# How a Strand and a Helix Hold a Peptidase: Substitutions Worked Through

## The starting fit

The target is a peptidase, shown here as a single chain that may be one domain of the whole protein.

Target sequence: MTTVVIDFKEGKVLADRQTTQTHYEKFSIFHMVTGTEPKINKDSFSIEANDKIHKVGDVVLVGSGDRDEVLRLVKEYTHRNHIPKPKTDNVTLAVVRKKGDGLFVELYDGKKGKYSWNSPVWDFNIIQGNENTITFGSGGDYAYGAIKAGLTSEEAMVAASKCDKYTSFEYDVVTL

The binder is a small designed protein of two parts that matter here, a strand and a long helix, with a second helix behind.

Starting binder sequence: MLIRLSTRVEALPGESDDEFAERFAEIREAMEEYIDRVEEGEDPEEAEAELERRLRRLFAPRQ

Computed backbone of the complex, before any changes:
Amino acid sequence: MTTVVIDFKEGKVLADRQTTQTHYEKFSIFHMVTGTEPKINKDSFSIEANDKIHKVGDVVLVGSGDRDEVLRLVKEYTHRNHIPKPKTDNVTLAVVRKKGDGLFVELYDGKKGKYSWNSPVWDFNIIQGNENTITFGSGGDYAYGAIKAGLTSEEAMVAASKCDKYTSFEYDVVTL
Amino acid sequence: MLIRLSTRVEALPGESDDEFAERFAEIREAMEEYIDRVEEGEDPEEAEAELERRLRRLFAPRQ
Repeated sequence: MTTVVIDFKEGKVLADRQTTQTHYEKFSIFHMVTGTEPKINKDSFSIEANDKIHKVGDVVLVGSGDRDEVLRLVKEYTHRNHIPKPKTDNVTLAVVRKKGDGLFVELYDGKKGKYSWNSPVWDFNIIQGNENTITFGSGGDYAYGAIKAGLTSEEAMVAASKCDKYTSFEYDVVTL
Repeated sequence: MLIRLSTRVEALPGESDDEFAERFAEIREAMEEYIDRVEEGEDPEEAEAELERRLRRLFAPRQ
């Protein structure tokens, strides 16, 4: 889970530092004795600097969703200079580079294929400009709203952390 | 100026991973070329027609 902000005007990419796993914990002995299924919902998380924003030469990659899929895509981009087919629909990846006085962004959004036997597909966008905001991840809409309400991108990351339990207060910034 | 182009890219029937990567690279190149032409002041309708022509072949079944 993640909050990403791509600030075209300032030429910045921001991402929080939290990786979150949500799981139910049950005592198997408790199940056997009572015949009930008590569920203890625990979130576990880690805070890791420089874990979500990846520099590859002059290009910055940042993703949300399935962390293993994001890392696989970054590896393929780093070694083969292309983005392969998605293996999951739970992934968003942005490939960001500077162009002129603004940014050129390739945005890859994983979607379910048309049929159940099809692999996932990319909704692919190219966005170029010098005054725009792209946000994504579990806190993305909160950050977007904050920016449209007049907050800076940094302030929007903090605002998203207050609204989304999957977004850390700590964040990374890369300027292009 | 803000330019946004969108498309959906899925593997064609029988397409290998390498074939997909090559075709996708051509799709990206076509979309980036459109943006470059518009930024250079070319007629957007002419640039869009050329983009549509290139993309139509790239999404056609390979048979």

The structures and the binding outcomes below all come from computation; none was measured.

In the starting model, the binder's strand lies along a target strand. Binder residues I3, L5, T7 and V9 pair backbone to backbone with the target's Q128, I126, F124 and W122. A loop then leads into the first helix, which crosses the same sheet. Its F24, M31 and I35 cover greasy target residues such as Y108, W122, F124 and I126, while D17, E32 and D36 form salt bridges with the target's K85, R97 and K99. Each design below is compared with the baseline, the best design so far.

## The helix across the sheet

Judge the design with R to M at position 28: does predicted binding to the target drop?

Yes, it drops a long way, and the baseline stays. R28 sits mid-helix, where it lies against the target's F124. With M28 the model no longer settles on one way of docking, so no new contacts can be read. Methionine can also cover a ring, so the lost contact alone doesn't explain so large a fall; the missing positive charge may matter.

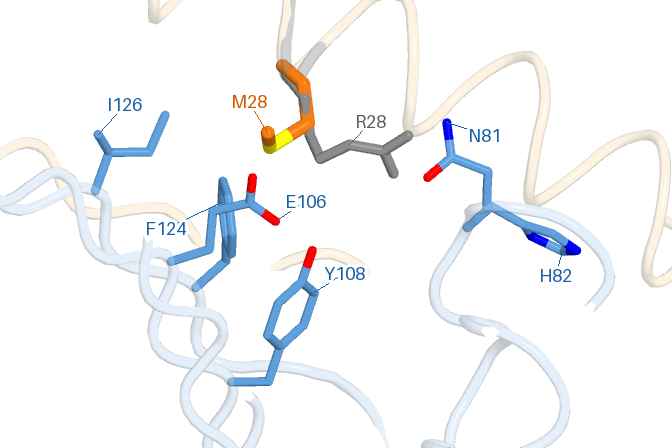
R to M at position 28, with the old side chain gray, the new one orange and the target's residues, including E106, F124 and I126, blue. Only one of the repeated predictions is pictured each time, with dashes for its possible hydrogen bonds; the text counts only contacts that most of the models share.

Is binding better after L to M at position 2 and F to Y at position 24, or not?

Not; it is predicted to be worse, and the baseline stays. Binder L2, at the start of the chain, touches the target's N132. F24, on the helix, sits among the target's Y108, W122 and F124. Neither new side chain has a dependable placement. Tyrosine's added hydroxyl may suit that greasy setting poorly, but the two substitutions can't be told apart.

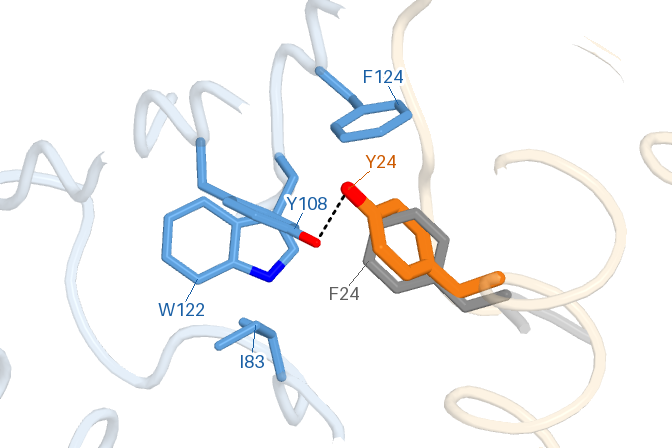
F to Y at position 24, near the target's I83, Y108, W122 and F124.

If F to Q at position 24 and I to E at position 35 were adopted together, would they be worth keeping for binding?

No, predicted binding declines sharply, and neither is kept. Both residues face the sheet from the helix: F24 against the target's Y108, W122 and F124, and I35 against I126 and Q128. The docking becomes uncertain. A likely reason is that a polar and a charged side chain replace two greasy ones on a largely greasy surface.

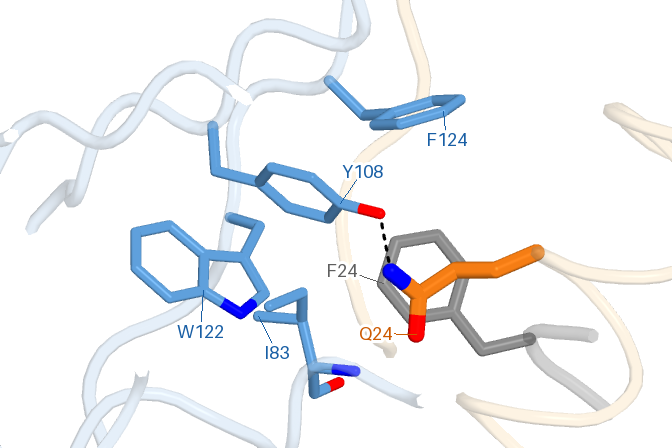
F to Q at position 24, near the target's I83, Y108, W122 and F124.

## Strand and helix together

Thinking about R to F at position 4 and M to V at position 31 for the binder. Worth it?

Probably not; binding is predicted to fall heavily, so the baseline is unchanged. R4, on the strand, hydrogen-bonds to the target's N125 and lies against I127. M31, on the helix, covers F124 and I126. The new design has no trustworthy docked position. Phenylalanine may be too bulky for its place or valine too short for its own; the pair doesn't say which.

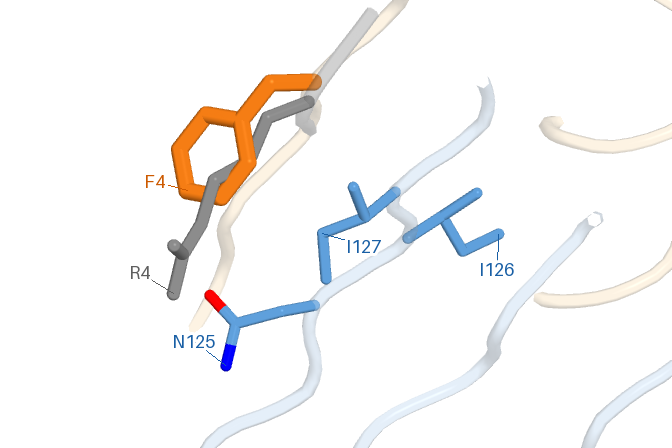
R to F at position 4, near the target's N125, I126 and I127.

Judge the design with R to K at position 8 and F to I at position 20: does predicted binding drop?

Yes, by a large margin, and the baseline stays. On the strand, R8 forms a salt bridge with the target's D123 and touches V121. Near the start of the helix, F20 rests on P84 and K85. Lysine keeps the positive charge and isoleucine stays greasy, so the old contacts don't explain the size of the loss, and the new ones can't be read with any certainty.

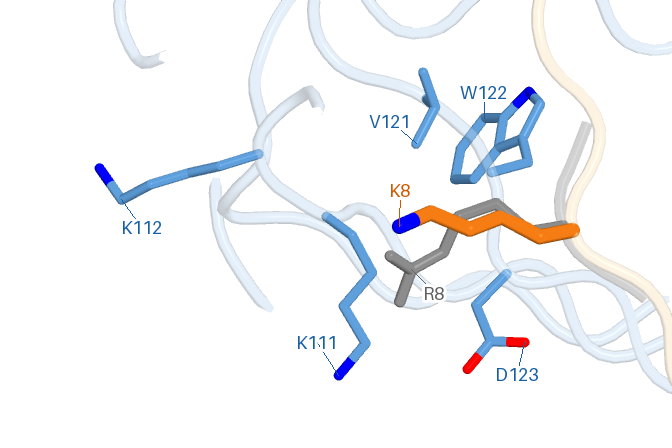
R to K at position 8, near the target's K111, K112, V121, W122 and D123.

## The loop, the helix and its far end

Is binding better after L to F at position 12 and A to F at position 25, or not?

Better, by prediction, and both substitutions pass into the baseline. Position 12 is in the loop and 25 on the helix, and neither holds a steady target contact before or after. The changes appear in their neighbors: E10 now hydrogen-bonds to the target's N118, A11 touches K85 and P13 touches W117, while D17 loses its salt bridge with K85. The larger side chains may steady the loop, though the contacts don't prove it.

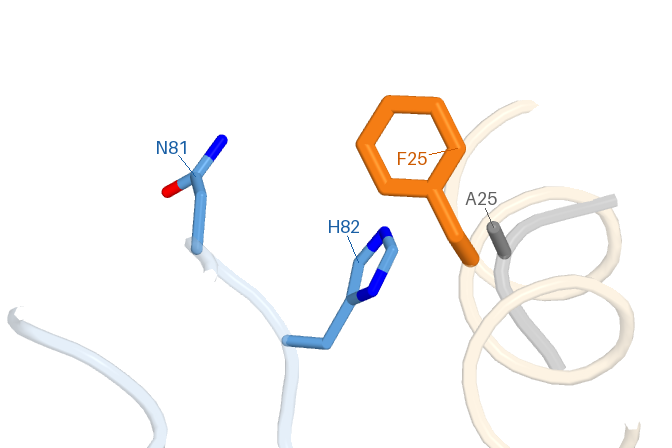
A to F at position 25, near the target's N81 and H82.

If R to V at position 4 and E to L at position 39 were adopted, would they be worth keeping for binding?

Yes, predicted binding improves with them, and the baseline takes both. V4 gives up the hydrogen bond to the target's N125 but still covers I127. At the far end of the helix, L39 trades a hydrogen bond to Q128 for packing against Q128 and K99. Greasy contact may pay better than polar contact here, but the two shares of the gain can't be separated.

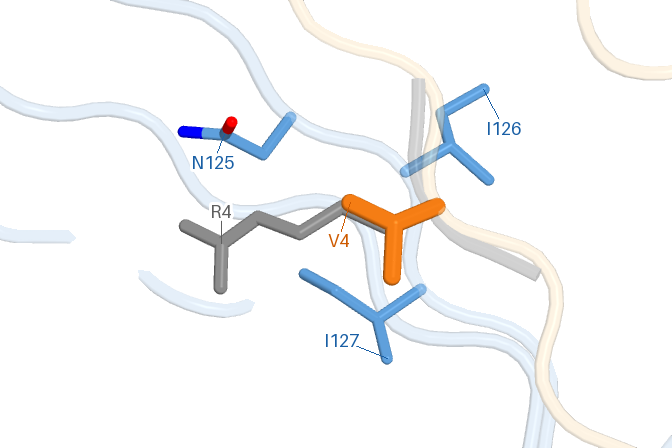
R to V at position 4, near the target's N125, I126 and I127.

Thinking about A to Q at position 11 and F to Y at position 20. Worth it?

Probably, yes; a gain in binding is predicted, and the pair joins the baseline. In the loop, Q11 adds hydrogen bonds to the target's K85 and S119. On the helix, Y20 hydrogen-bonds to the backbone of W122 and touches K85 and V121, though contact with P84 goes. Both newcomers bring polar groups that find partners, which may account for the gain.

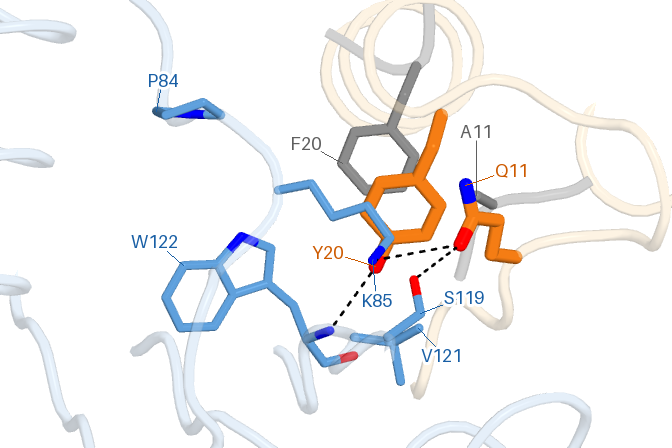
A to Q at position 11 and F to Y at position 20, near the target's P84, K85, S119, V121 and W122.

## The second helix and the end of the first

Judge the design with E to Q at position 52: does predicted binding drop?

No, it holds about steady, and the baseline stays. Position 52 is on the second helix, with no steady target contact under either residue. Removing a charge that far from the target would be expected to matter little.

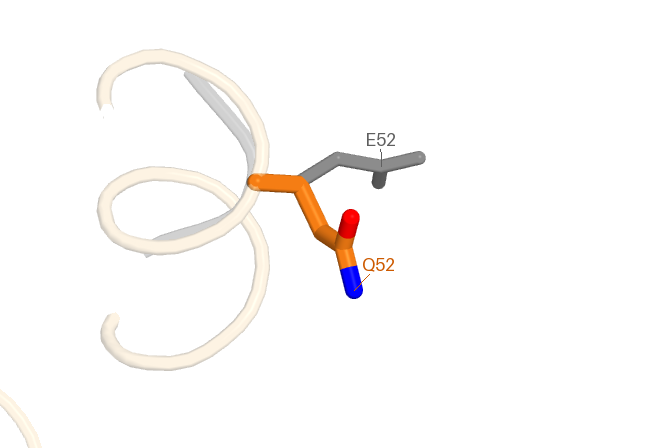
E to Q at position 52, with no target residue close enough to be drawn.

Is binding better after L to E at position 39, or not?

Not; it's predicted to be worse, so leucine remains in the baseline. E39 recovers the hydrogen bond to the target's Q128 but loses the packing on K99. Nearby, E32 also loses its salt bridge with K99, and F25 its contact with H82. Since this is the only substitution, it shows leucine outdoing glutamate here; two acids may be competing for one lysine.

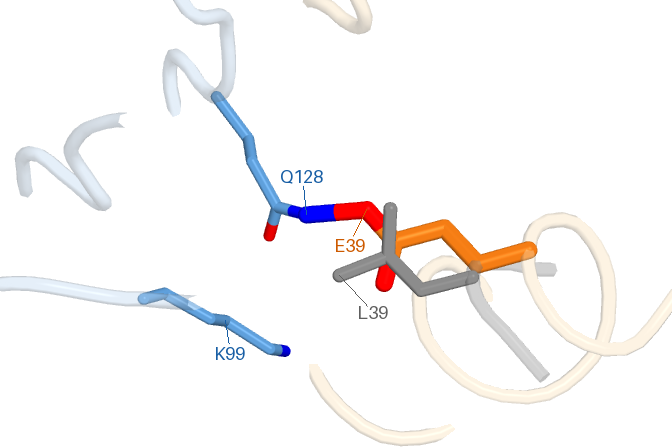
L to E at position 39, near the target's K99 and Q128.

## The strand's middle and the helix's center

If L to V at position 5 were adopted, would it be worth keeping for binding?

No, predicted binding declines with it, and the baseline keeps leucine. This mid-strand residue pairs with the target's I126 through its backbone, and valine preserves that pairing. Binder I3 even gains contact with Q128. The contacts don't account for the loss; valine's smaller greasy side chain is one possible cause.

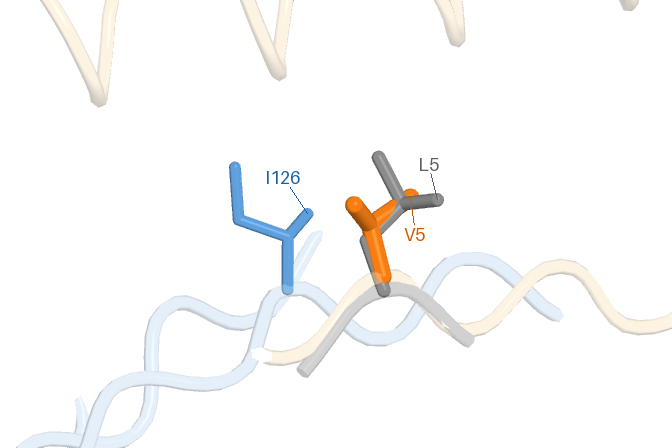
L to V at position 5, near the target's I126.

Thinking about F to L at position 24 for the binder. Worth it?

Probably, yes; a gain in binding is predicted, and leucine enters the baseline. L24 still covers the target's Y108, W122 and F124 and now reaches I83 too. Leucine is greasy like phenylalanine but smaller, which may let it fit this pocket of rings more easily. The substitution stands alone, so the gain belongs to it.

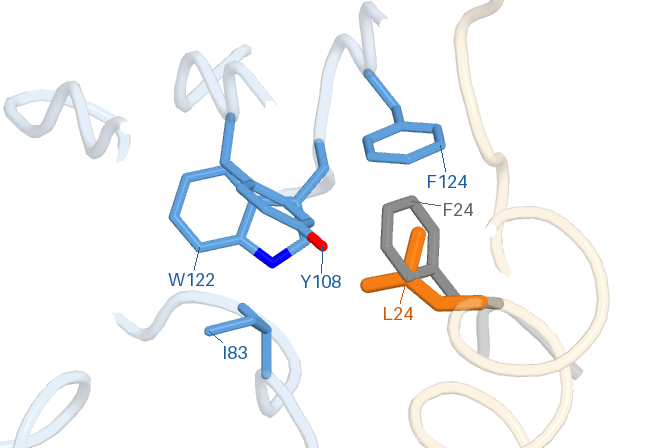
F to L at position 24, near the target's I83, Y108, W122 and F124.

Judge the design with F to W at position 12 and R to V at position 28: does predicted binding drop?

Yes, it drops, and the baseline stays. In the loop, position 12 only grazes the target's W117 either way. On the helix, R28 has a salt bridge with E106, despite the like charge of R97 nearby. V28 loses that bridge, though it touches E106, F124 and I126. The lost charge pairing may be the cause, but tryptophan's share is unknown.

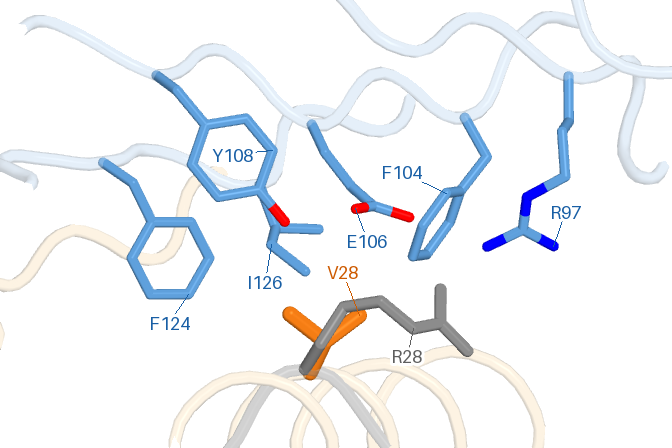
R to V at position 28, near the target's R97, E106, F124 and I126.

## The start of the helix and the loop

Is binding better after Y to F at position 20 and I to V at position 35, or not?

Not better; it's predicted to be about the same, and the baseline stays. F20 loses the hydrogen bond to the backbone of the target's W122 but regains contact with P84. V35 still covers F104 and Q128 while letting go of I126. Both new residues remain greasy, which may be why little changes.

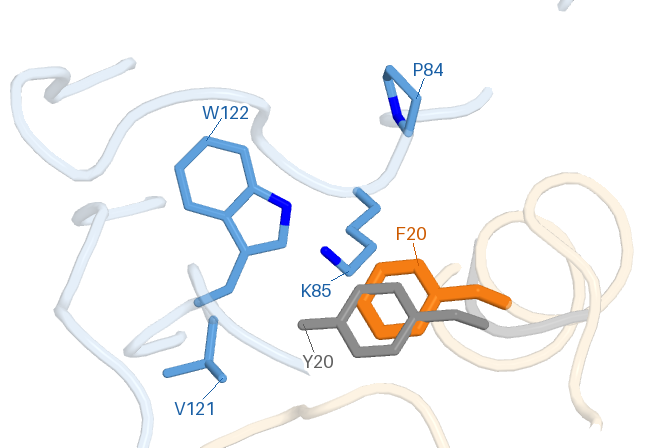
Y to F at position 20, near the target's P84, K85, V121 and W122.

If F to R at position 12 were adopted, would it be worth keeping for binding?

Not especially; predicted binding barely changes, and the baseline keeps phenylalanine. Either residue makes only marginal contact with the target's W117. With so little touching, even a swap from greasy to charged may cost nothing.

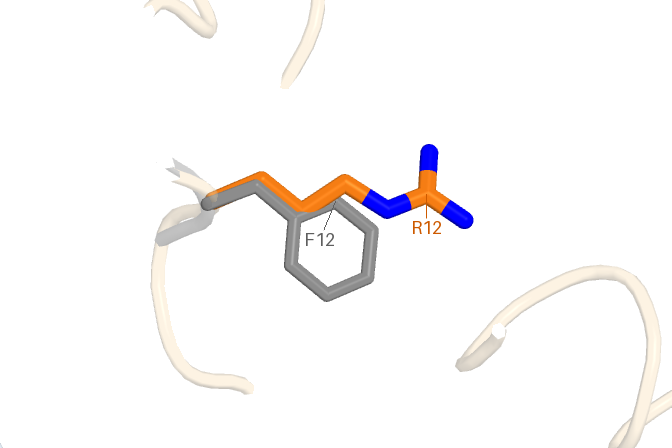
F to R at position 12, with no target residue close enough to be drawn.

Thinking about D to Y at position 18 and Y to M at position 20. Worth it?

Not for binding; no real change is predicted, so the baseline stays. Y18, near the start of the helix, gains packing on the target's R80. M20 keeps K85 but loses V121 and W122, including the hydrogen bond to W122's backbone. A gain at one position may offset a loss at the other.

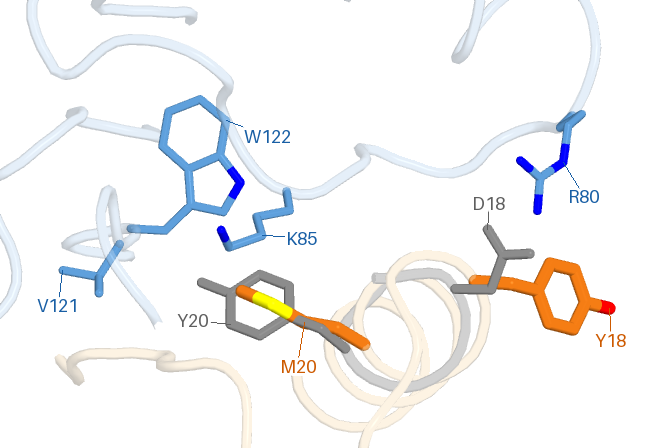
D to Y at position 18 and Y to M at position 20, near the target's R80, K85, V121 and W122.

## The strand and its two ends

Judge the design with V to S at position 4 and R to Q at position 8: does predicted binding drop?

Yes, it drops, and the baseline is unchanged. S4 hydrogen-bonds to the target's N125 and to the backbone of I126, but gives up valine's cover of I127. Q8 loses the salt bridge with D123 and the contact with K111. Losing greasy cover at position 4 is a plausible cause, though the pair leaves it unproven.

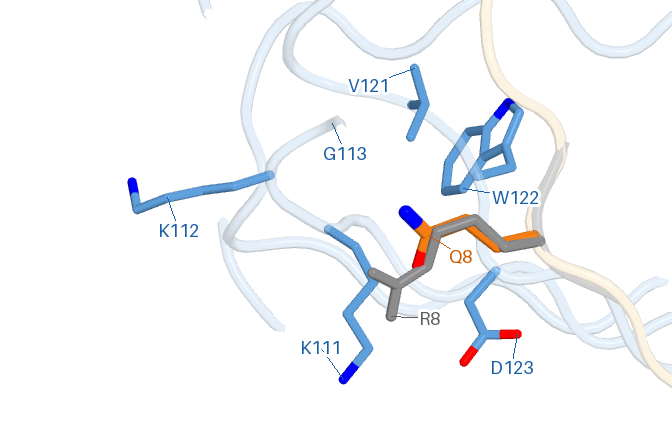
R to Q at position 8, near the target's K111, V121, W122 and D123.

Is binding better after M to G at position 1 and Y to F at position 20, or not?

Not better; unchanged, by prediction, and the baseline stays. At the chain's start, M1 only grazes the target's Q128, G129 and N130, so trimming it to glycine removes little. F20 again swaps the hydrogen bond to W122's backbone for contact with P84.

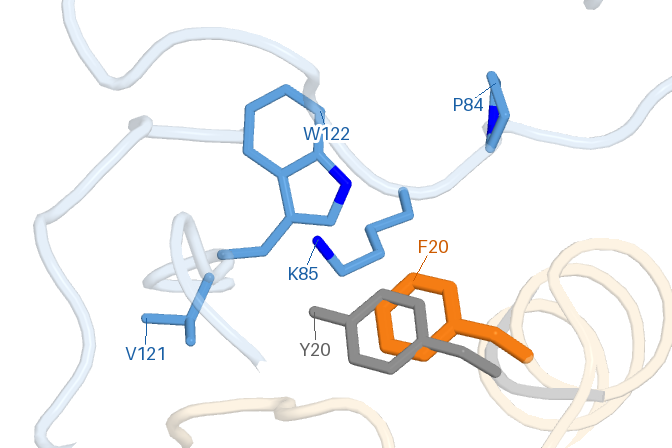
Y to F at position 20, near the target's P84, K85, V121 and W122.

If R to E at position 8 and E to H at position 10 were adopted, would they be worth keeping for binding?

Not especially; binding is predicted to stay about level, and neither is adopted. E8 loses the salt bridge with the target's D123 and keeps only faint contacts. H10, where the strand gives way to the loop, loses the hydrogen bond to K114's backbone. The contacts suggest a loss that the prediction doesn't show; E8 now sits near K111 and K112, whose positive charges may compensate.

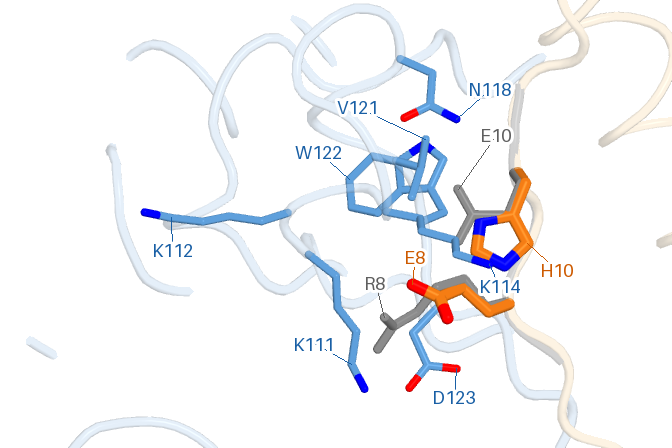
R to E at position 8 and E to H at position 10, near the target's K111, K112, K114, V121 and D123.

## The finished interface

The best design overall is the baseline that took its last change with leucine at position 24. Against the start it carries V4, Q11, F12, Y20, L24, F25 and L39, and its predicted binding is far better.

Final binder sequence: MLIVLSTRVEQFPGESDDEYAERLFEIREAMEEYIDRVLEGEDPEEAEAELERRLRRLFAPRQ

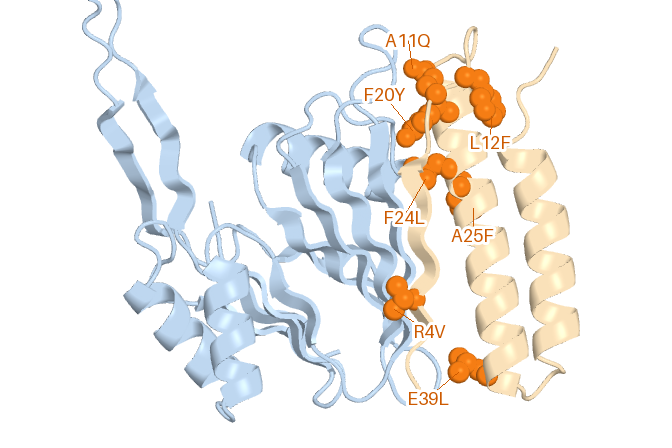
The whole final complex, with the target pale blue, the binder pale orange and the side chains that differ from the start shown as orange spheres.

## What this target wants from a binder

The predictions favor a strand that pairs with the target from W122 to Q128 and a helix that covers the sheet beside it. The backbone pairing runs through every baseline, though no substitution tests it directly.

On the helix, position 24 wants a greasy side chain of moderate size: leucine beats phenylalanine on its own, while tyrosine and glutamine appear only in losing pairs. Position 39 favors leucine over glutamate, also shown alone. Position 28 favors arginine: methionine alone is costly, valine loses in a pair, and a salt bridge with the target's E106 is the likely reason. Position 20 is tolerant, since tyrosine, phenylalanine and methionine come out level in the later baseline, though always with a partner substitution.

On the strand, leucine is better than valine at position 5. Valine looks suitable at position 4, facing the target's I127, but every test there came in a pair. Position 8 is unsettled: lysine and glutamine fall in pairs, yet glutamate holds level in another, so the salt bridge with D123 isn't shown to be essential.

What to avoid, by these predictions, is polar or charged side chains against the target's Y108, W122 and F124, and a second acid crowding K99. Positions with little or no contact, such as 12 and 52, offer little to gain from a swap of charge alone.